# Refining a nanobody against a DUF3572 domain-containing protein

The target is a DUF3572 domain-containing protein from Rhodospirillales.

Target sequence: MKAEQAETIGLMALAYLAGREDLLQRFLGETGMSAGDLRAAAGDPAALGGILDFLLGDDSRVLDFAAGAGLRPEDPLRARHSLPGHHPGDRGAL

Starting nanobody, numbered sequentially along the chain: DVQLQASGGGSVQAGGSLRLSCVASQNVFRNYVFGWYRQVPGSQRERVALIAGKFTAYAGSVEGRFTISRDNAKNSIYLQMNNLKPEDSAVYYCRARRGPSYWGQGTQVTVSS

Backbone model:
Amino acid sequence: MKAEQAETIGLMALAYLAGREDLLQRFLGETGMSAGDLRAAAGDPAALGGILDFLLGDDSRVLDFAAGAGLRPEDPLRARHSLPGHHPGDRGAL
Amino acid sequence: DVQLQASGGGSVQAGGSLRLSCVASQNVFRNYVFGWYRQVPGSQRERVALIAGKFTAYAGSVEGRFTISRDNAKNSIYLQMNNLKPEDSAVYYCRARRGPSYWGQGTQVTVSS
């Protein structure tokens, strides 16, 4: 997946999270991020990767995200692997 | 194939306001990320504002002064620019993306002191 496409999917994930107050509060609590940090994530591909990690941690979350964004079920994972900050040994995930 | 037409640029004195419009073709998909960018000669385009669904984000230099919005029924994206400064003078571009990016033609904004 090209970096520009992965960044776009990351931005869609940020928008999804921002519109789901229940998930947003859990994400902020788990990461220690402020609301200001979340808004800054729009300019930070590594932070976008972290948002995708949160969604990918629950199959029903990530599938709901993909359906609402008009993405294929595999697209969030593919986007995650094209963004910085994924596990260093996880080069074969795609 | 999204076609974008930007308009609303012009000349204004510092402290003034302008509203930019970007009309997308009838084939615009609702799941696009839209943005406004600006460029001064000799520099890269910089993102000024972004909208995805109801989420918006702004460059720090324009926060509190600029507002991005969209009207899905009119396939249009807007940038309301208030309290304009000479530093805001640039060519402004709209962008639509869902994978490939589509760019509008630029519209010149000139702010005189």

All structures and binding outcomes described here are computational predictions, and none comes from an assay.

## R95K

R95K is predicted to weaken binding. In the starting design, R95 in the binder's CDR3 forms a salt bridge with target E4, while the mutant has no reliable binding pose. Lysine keeps the charge, so arginine's longer reach or forked hydrogen-bonding tip may be what matters.

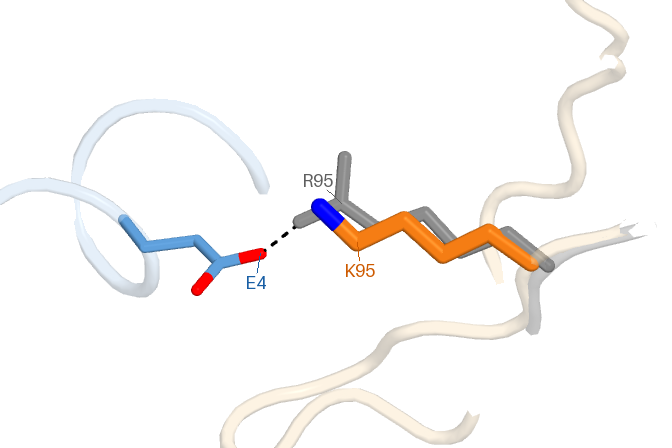
R95K near target E4, with the old side chain gray, the new one orange and target residues blue. In every panel, a dashed line is a polar contact in that particular model; the text follows the consensus of the predictions, so the two can differ.

## N31I

N31I scores below the current lead, still the starting design. N31 in CDR1 rests against target A69. Isoleucine might seem a natural partner for alanine, but the mutant cannot be placed with confidence, and this contact does not explain why.

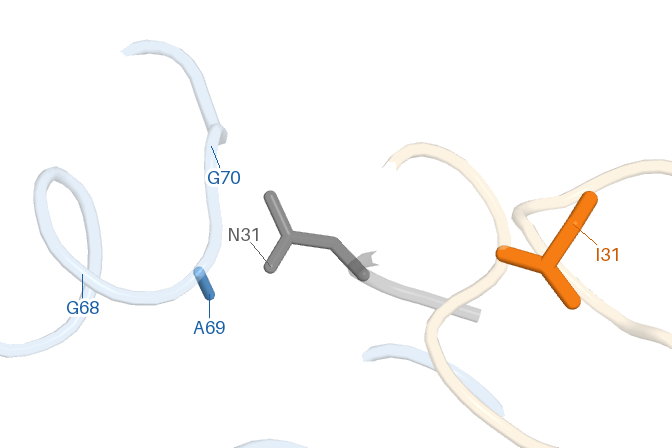
N31I beside target G68, A69 and G70.

## F55V

F55V is predicted to be severely damaging. The ring of F55 in CDR2 covers a nonpolar patch formed by target L14, A15, A18 and A42. Valine is also hydrophobic but probably too short to span it, and no dependable pose emerges.

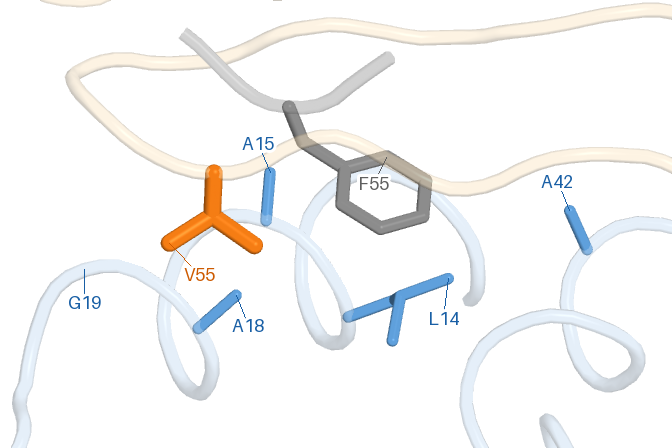
F55V among target L14, A15, A18 and A42.

## V33I/R98Y

The V33I/R98Y mutant is expected to be a much weaker binder. In the current lead, V33 in CDR1 contacts target L11, and R98 in CDR3 lies against target M12. Added bulk could disturb either contact, but the mutant's placement is uncertain and neither change can be singled out.

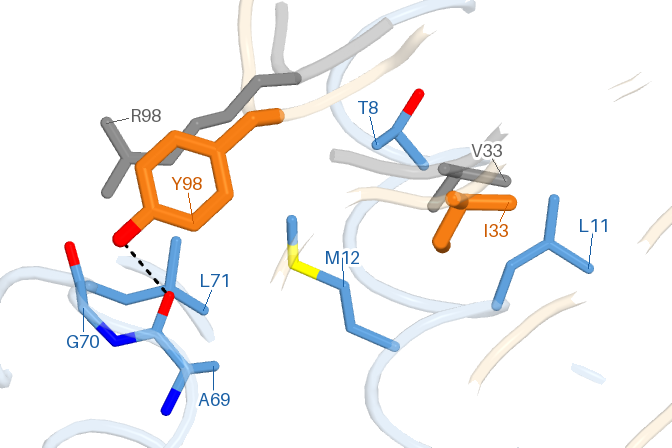
V33I/R98Y with target T8, L11, M12 and A69.

## R95V

R95V is inferior by the score. A short, uncharged valine cannot reproduce the salt bridge to target E4, and the complex is poorly defined. Together with the lysine result, this suggests that the starting pose favors arginine here.

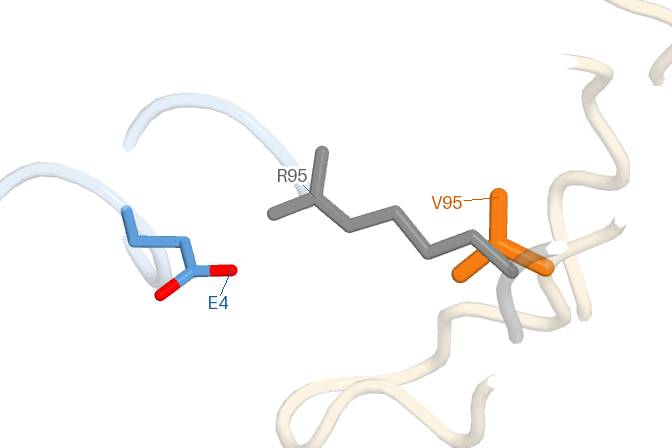
R95V near target E4.

## N31Y/S101N

N31Y/S101N is predicted to weaken binding sharply. It puts a large ring where N31 meets target A69 and lengthens S101, the CDR3 residue that hydrogen-bonds to target E4. Either could upset the fit, and the prediction settles on no clear arrangement.

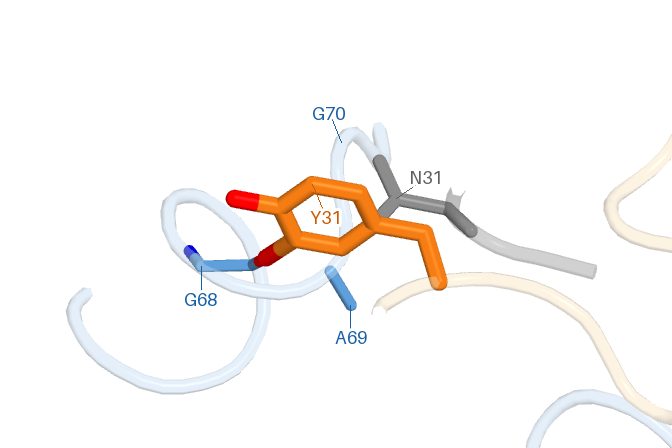
N31Y beside target G68, A69 and G70.

## R98S/S101K

R98S/S101K scores far below the current lead. Serine lacks the long chain that R98 lays against target M12. Lysine at 101 could in principle replace the hydrogen bond to target E4 with a salt bridge, but there is no trustworthy pose to support that idea.

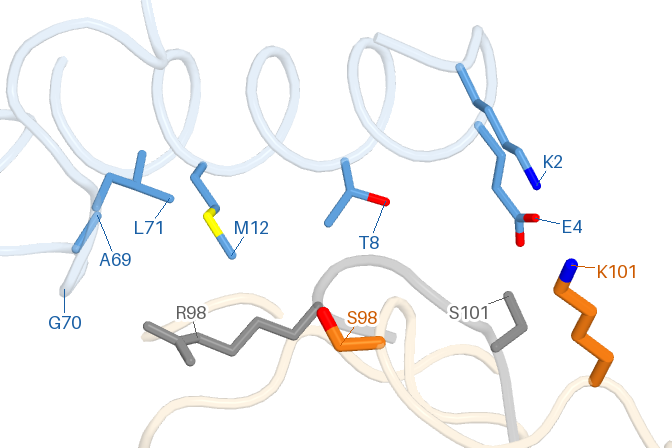
R98S/S101K with target E4, T8, M12 and A69.

## N31Y/V33Y

The N31Y/V33Y changes are predicted to be highly damaging. Tyrosines replace the compact CDR1 side chains that touch target A69 and L11, respectively. Crowding is a plausible cause, though the mutant docks too uncertainly to show it.

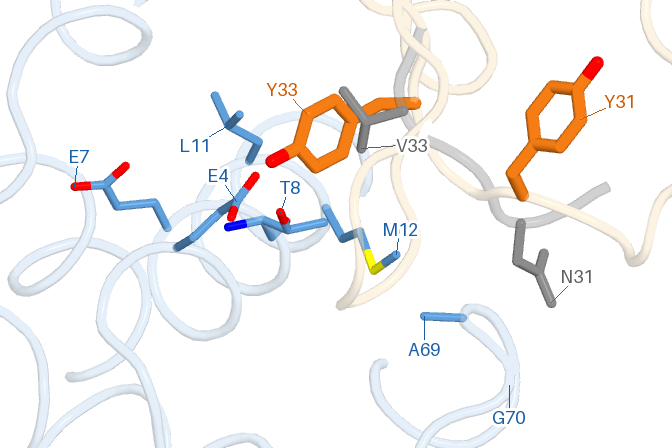
N31Y/V33Y with target T8, L11, M12 and A69.

## R95M/G99F

By the score, R95M/G99F is greatly inferior, and it yields no convincing complex. Methionine removes the charge that pairs with target E4. Phenylalanine replaces a flexible CDR3 glycine that only grazes target Q5, so it may also strain the loop.

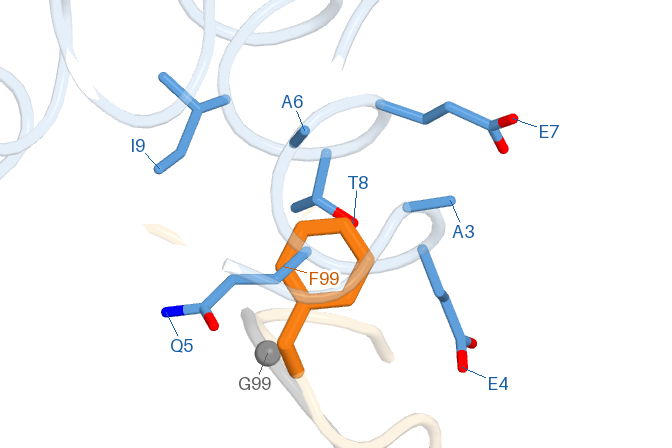
G99F near target E4, Q5 and T8.

## A52Q/R95K

A52Q/R95K is expected to bind much more weakly. A52 in CDR2 just brushes target A15, and R95 holds the salt bridge to target E4. The binding mode becomes unclear, and the drop is larger than for R95K alone, suggesting that a longer, polar residue at 52 adds a penalty.

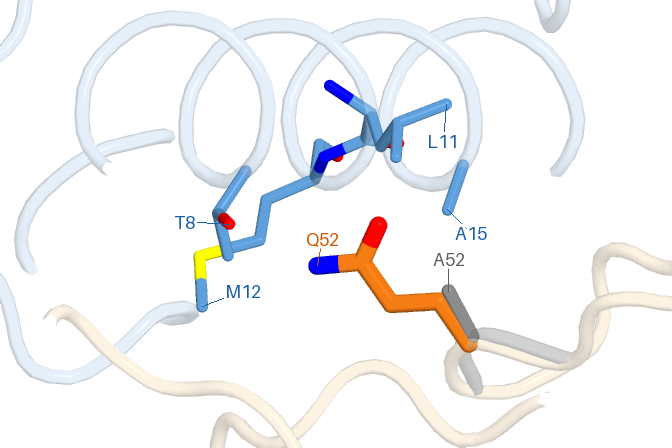
A52Q near target L11, M12 and A15.

## K54E/R97Q

K54E/R97Q is predicted to strengthen binding greatly and becomes the current lead. K54 in CDR2 has no lasting target contact, whereas E54 forms a salt bridge with target R39. In CDR3, R97 touches and hydrogen-bonds to target T8, while Q97 lies against target M12.

The binder also shifts. Its framework residue R47 gains a salt bridge with target E7, A52 meets target L11, and F55 reaches target L38. The contact between V33 and target L11 disappears, as do the bonds from R95 and S101 to target E4, so those belong to the earlier pose. Reversing the charge near target R39 is an appealing explanation, but neither change is tried alone.

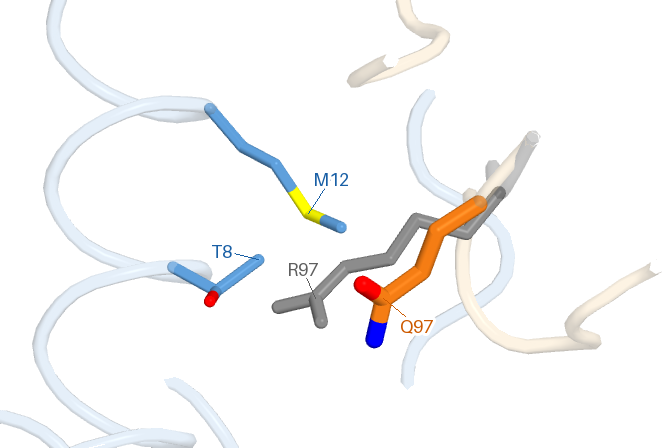
R97Q with target T8 and M12.

## F55Q/Q97W

F55Q/Q97W scores far below the new lead. F55 now touches target L14, A15, A18, L38, R39 and A42, a mostly nonpolar surface that probably suits glutamine poorly. Tryptophan also adds bulk where Q97 meets target M12. With no credible pose, their effects cannot be separated.

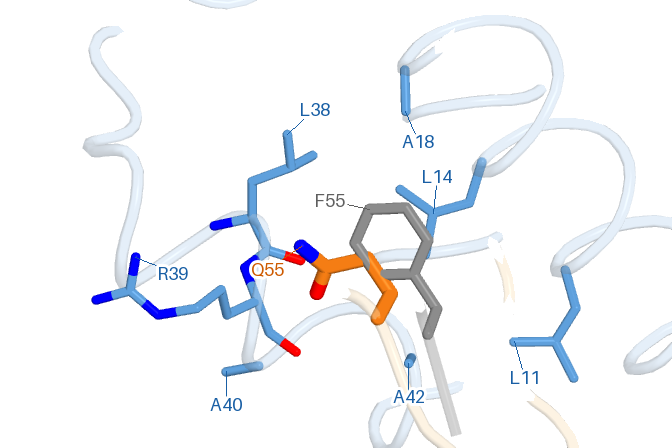
F55Q among target L14, A18, L38, R39 and A42.

## R98K

R98K is predicted to be damaging. In the shifted pose, R98 rests on target A69 and hydrogen-bonds to the backbone of target G68. Lysine keeps the packing but loses that bond, suggesting again that positive charge alone does not substitute for arginine's shape.

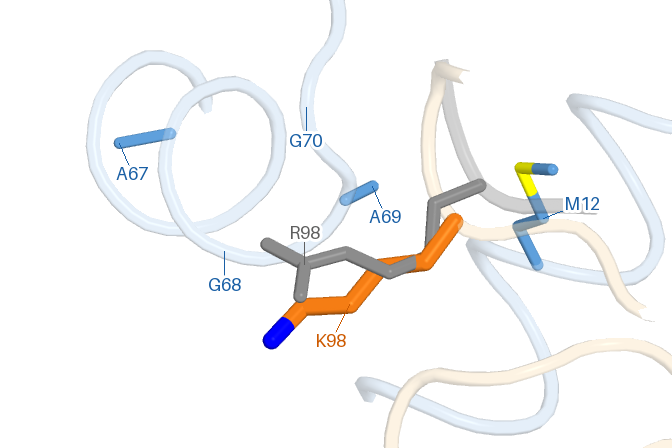
R98K beside target A67, G68, A69 and G70.

## F55P

The F55P mutant is expected to be a far weaker binder. Proline removes the ring lying across target L14, A15, A18 and L38, and it restricts the CDR2 backbone. Both effects could contribute to the lack of a well-defined complex.

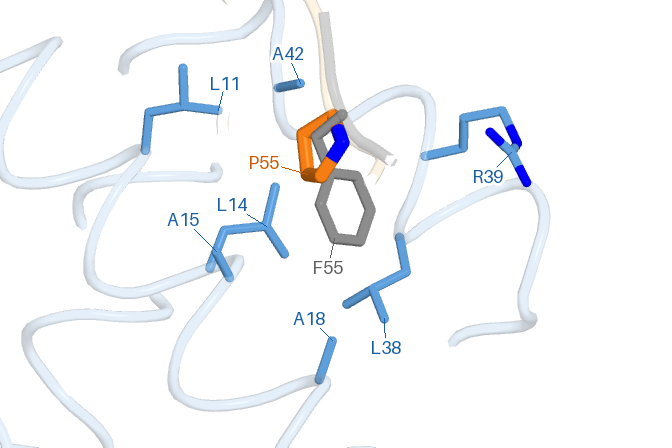
F55P among target L14, A15, A18 and L38.

## G53N/T56V

G53N/T56V scores above the current lead and is carried forward. Both changes are in CDR2. G53 has no consistent target contact, while N53 lightly touches target A15. V56 skims target A42 just as T56 does. Such faint contacts do not account for the gain, which might instead reflect the loop's shape.

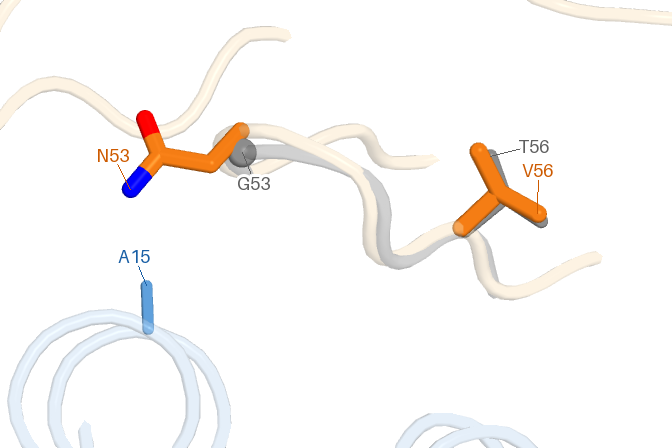
G53N/T56V with target A15.

## N31I/R98Q

N31I/R98Q is predicted to weaken binding. In the current lead, N31 hydrogen-bonds to the backbone of target G68, whereas I31 contacts target M12 and Y16. Q98 keeps the contact R98 makes with target A69 and forms its own bond to the G68 backbone. The new contacts evidently do not offset what is lost, although the cost cannot be assigned to one change.

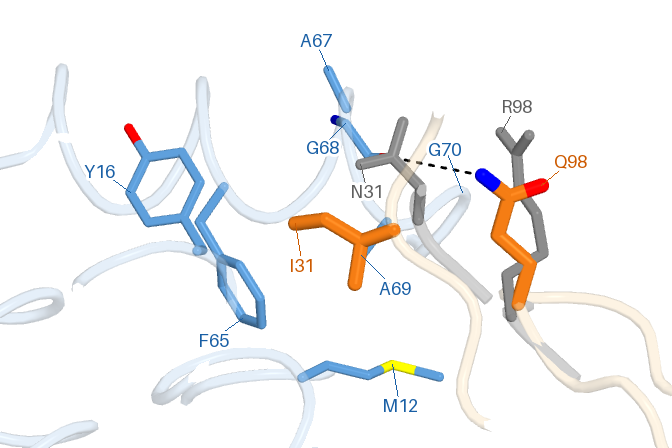
N31I/R98Q with target M12, Y16, G68 and A69.

## V33A

V33A is predicted to be advantageous and joins the current lead. V33 touches target T8 and M12, while alanine touches only M12. Q97 also loses a contact with target T8, but others appear: framework Y37 meets target E4, R47 hydrogen-bonds to target T8, and L50 in CDR2 settles against that same threonine. The smaller side chain may let this face of the nanobody sit closer to the target helix.

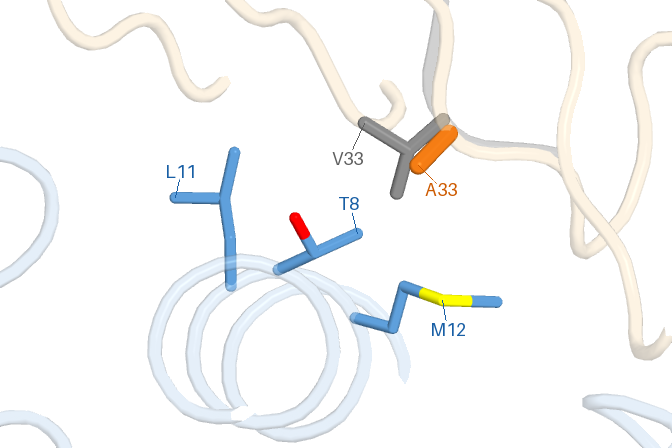
V33A with target T8, L11 and M12.

## A52E/G99Y

A52E/G99Y is far inferior by the score, with no reliable placement on the target. A52 sits against target L11, an unwelcoming neighbor for a charged glutamate. G99 now makes a backbone-to-backbone hydrogen bond with target A69, which may require a conformation that tyrosine adopts less easily. Either change could be responsible.

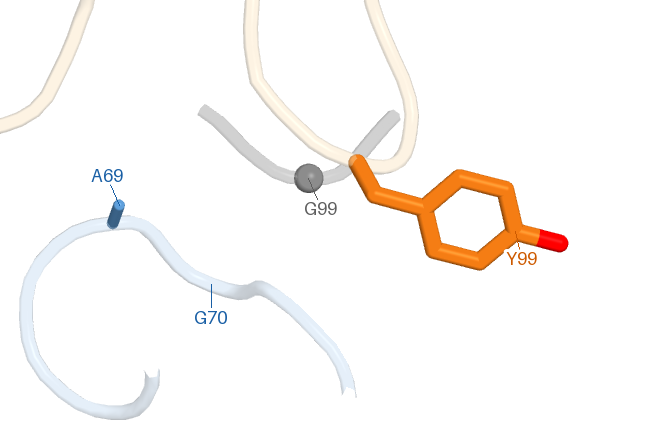
G99Y beside target A69 and G70.

## F55M

F55M is predicted to weaken binding substantially. Methionine retains the contacts with target L11, L14 and A15 but loses those with A18, L38 and R39. New contacts from A52 to target M12 and from Q97 to target T8 do not compensate. A flexible hydrophobic chain apparently cannot cover this patch as a broad ring does.

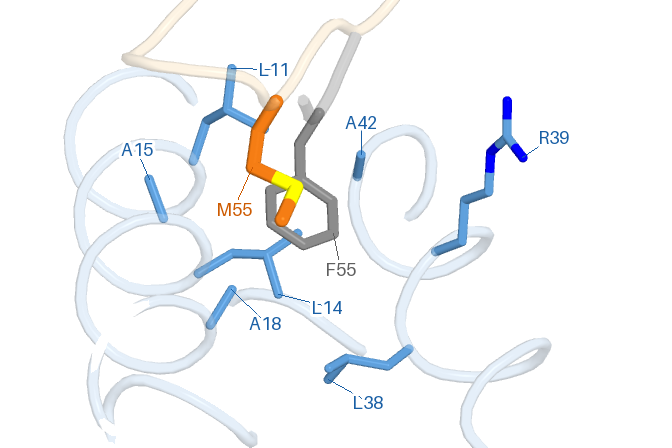
F55M among target L11, L14, A15, A18, L38 and R39.

## What this target wants from a binder

The best design overall carries V33A/G53N/K54E/T56V/R97Q. It scores far above the starting nanobody, and its interface is predicted with confidence.

Final sequence: DVQLQASGGGSVQAGGSLRLSCVASQNVFRNYAFGWYRQVPGSQRERVALIANEFVAYAGSVEGRFTISRDNAKNSIYLQMNNLKPEDSAVYYCRAQRGPSYWGQGTQVTVSS

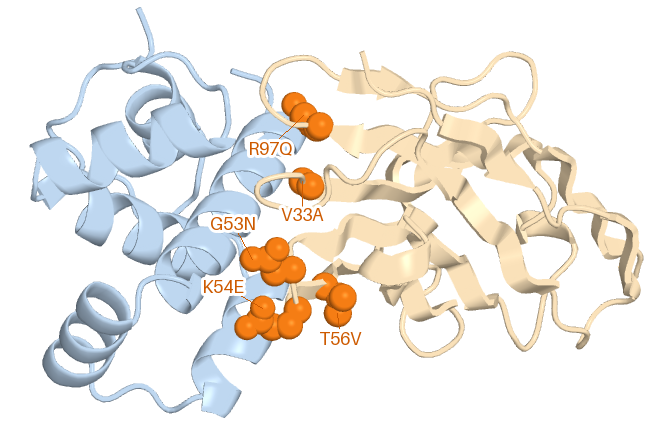
The final complex, with the target pale blue, the binder pale orange and side chains that differ from the start shown as orange spheres.

The predictions favor phenylalanine at binder position 55, spread across target L11, L14, A15, A18, L38 and R39. Valine, proline and methionine are each predicted to be very damaging there. Compact nonpolar residues fill in along the helix, with A33 against target M12, A52 against target L11, and L50 against target T8 and L11.

Polar contacts surround this core. Binder R47 pairs with target E7 and hydrogen-bonds to target T8 and the E4 backbone, while Y37 also bonds to target E4. These framework residues are never varied, so their importance is inferred from the model. Glutamate at 54 and glutamine at 97 are favored as a pair. In the final model, E54 hydrogen-bonds through its backbone to target R39, and Q97 bonds to target Q5. Across the interface, binder N31, R98 and G99 hold the backbone of target A67 to A69, where the predictions favor keeping asparagine, arginine and glycine.

The changes to avoid are loss of the ring at 55, isoleucine at 31, lysine at 98 and, in the starting pose, replacement of R95. Larger side chains at 33, 52 and 99 also look unfavorable, although that evidence comes from combined changes.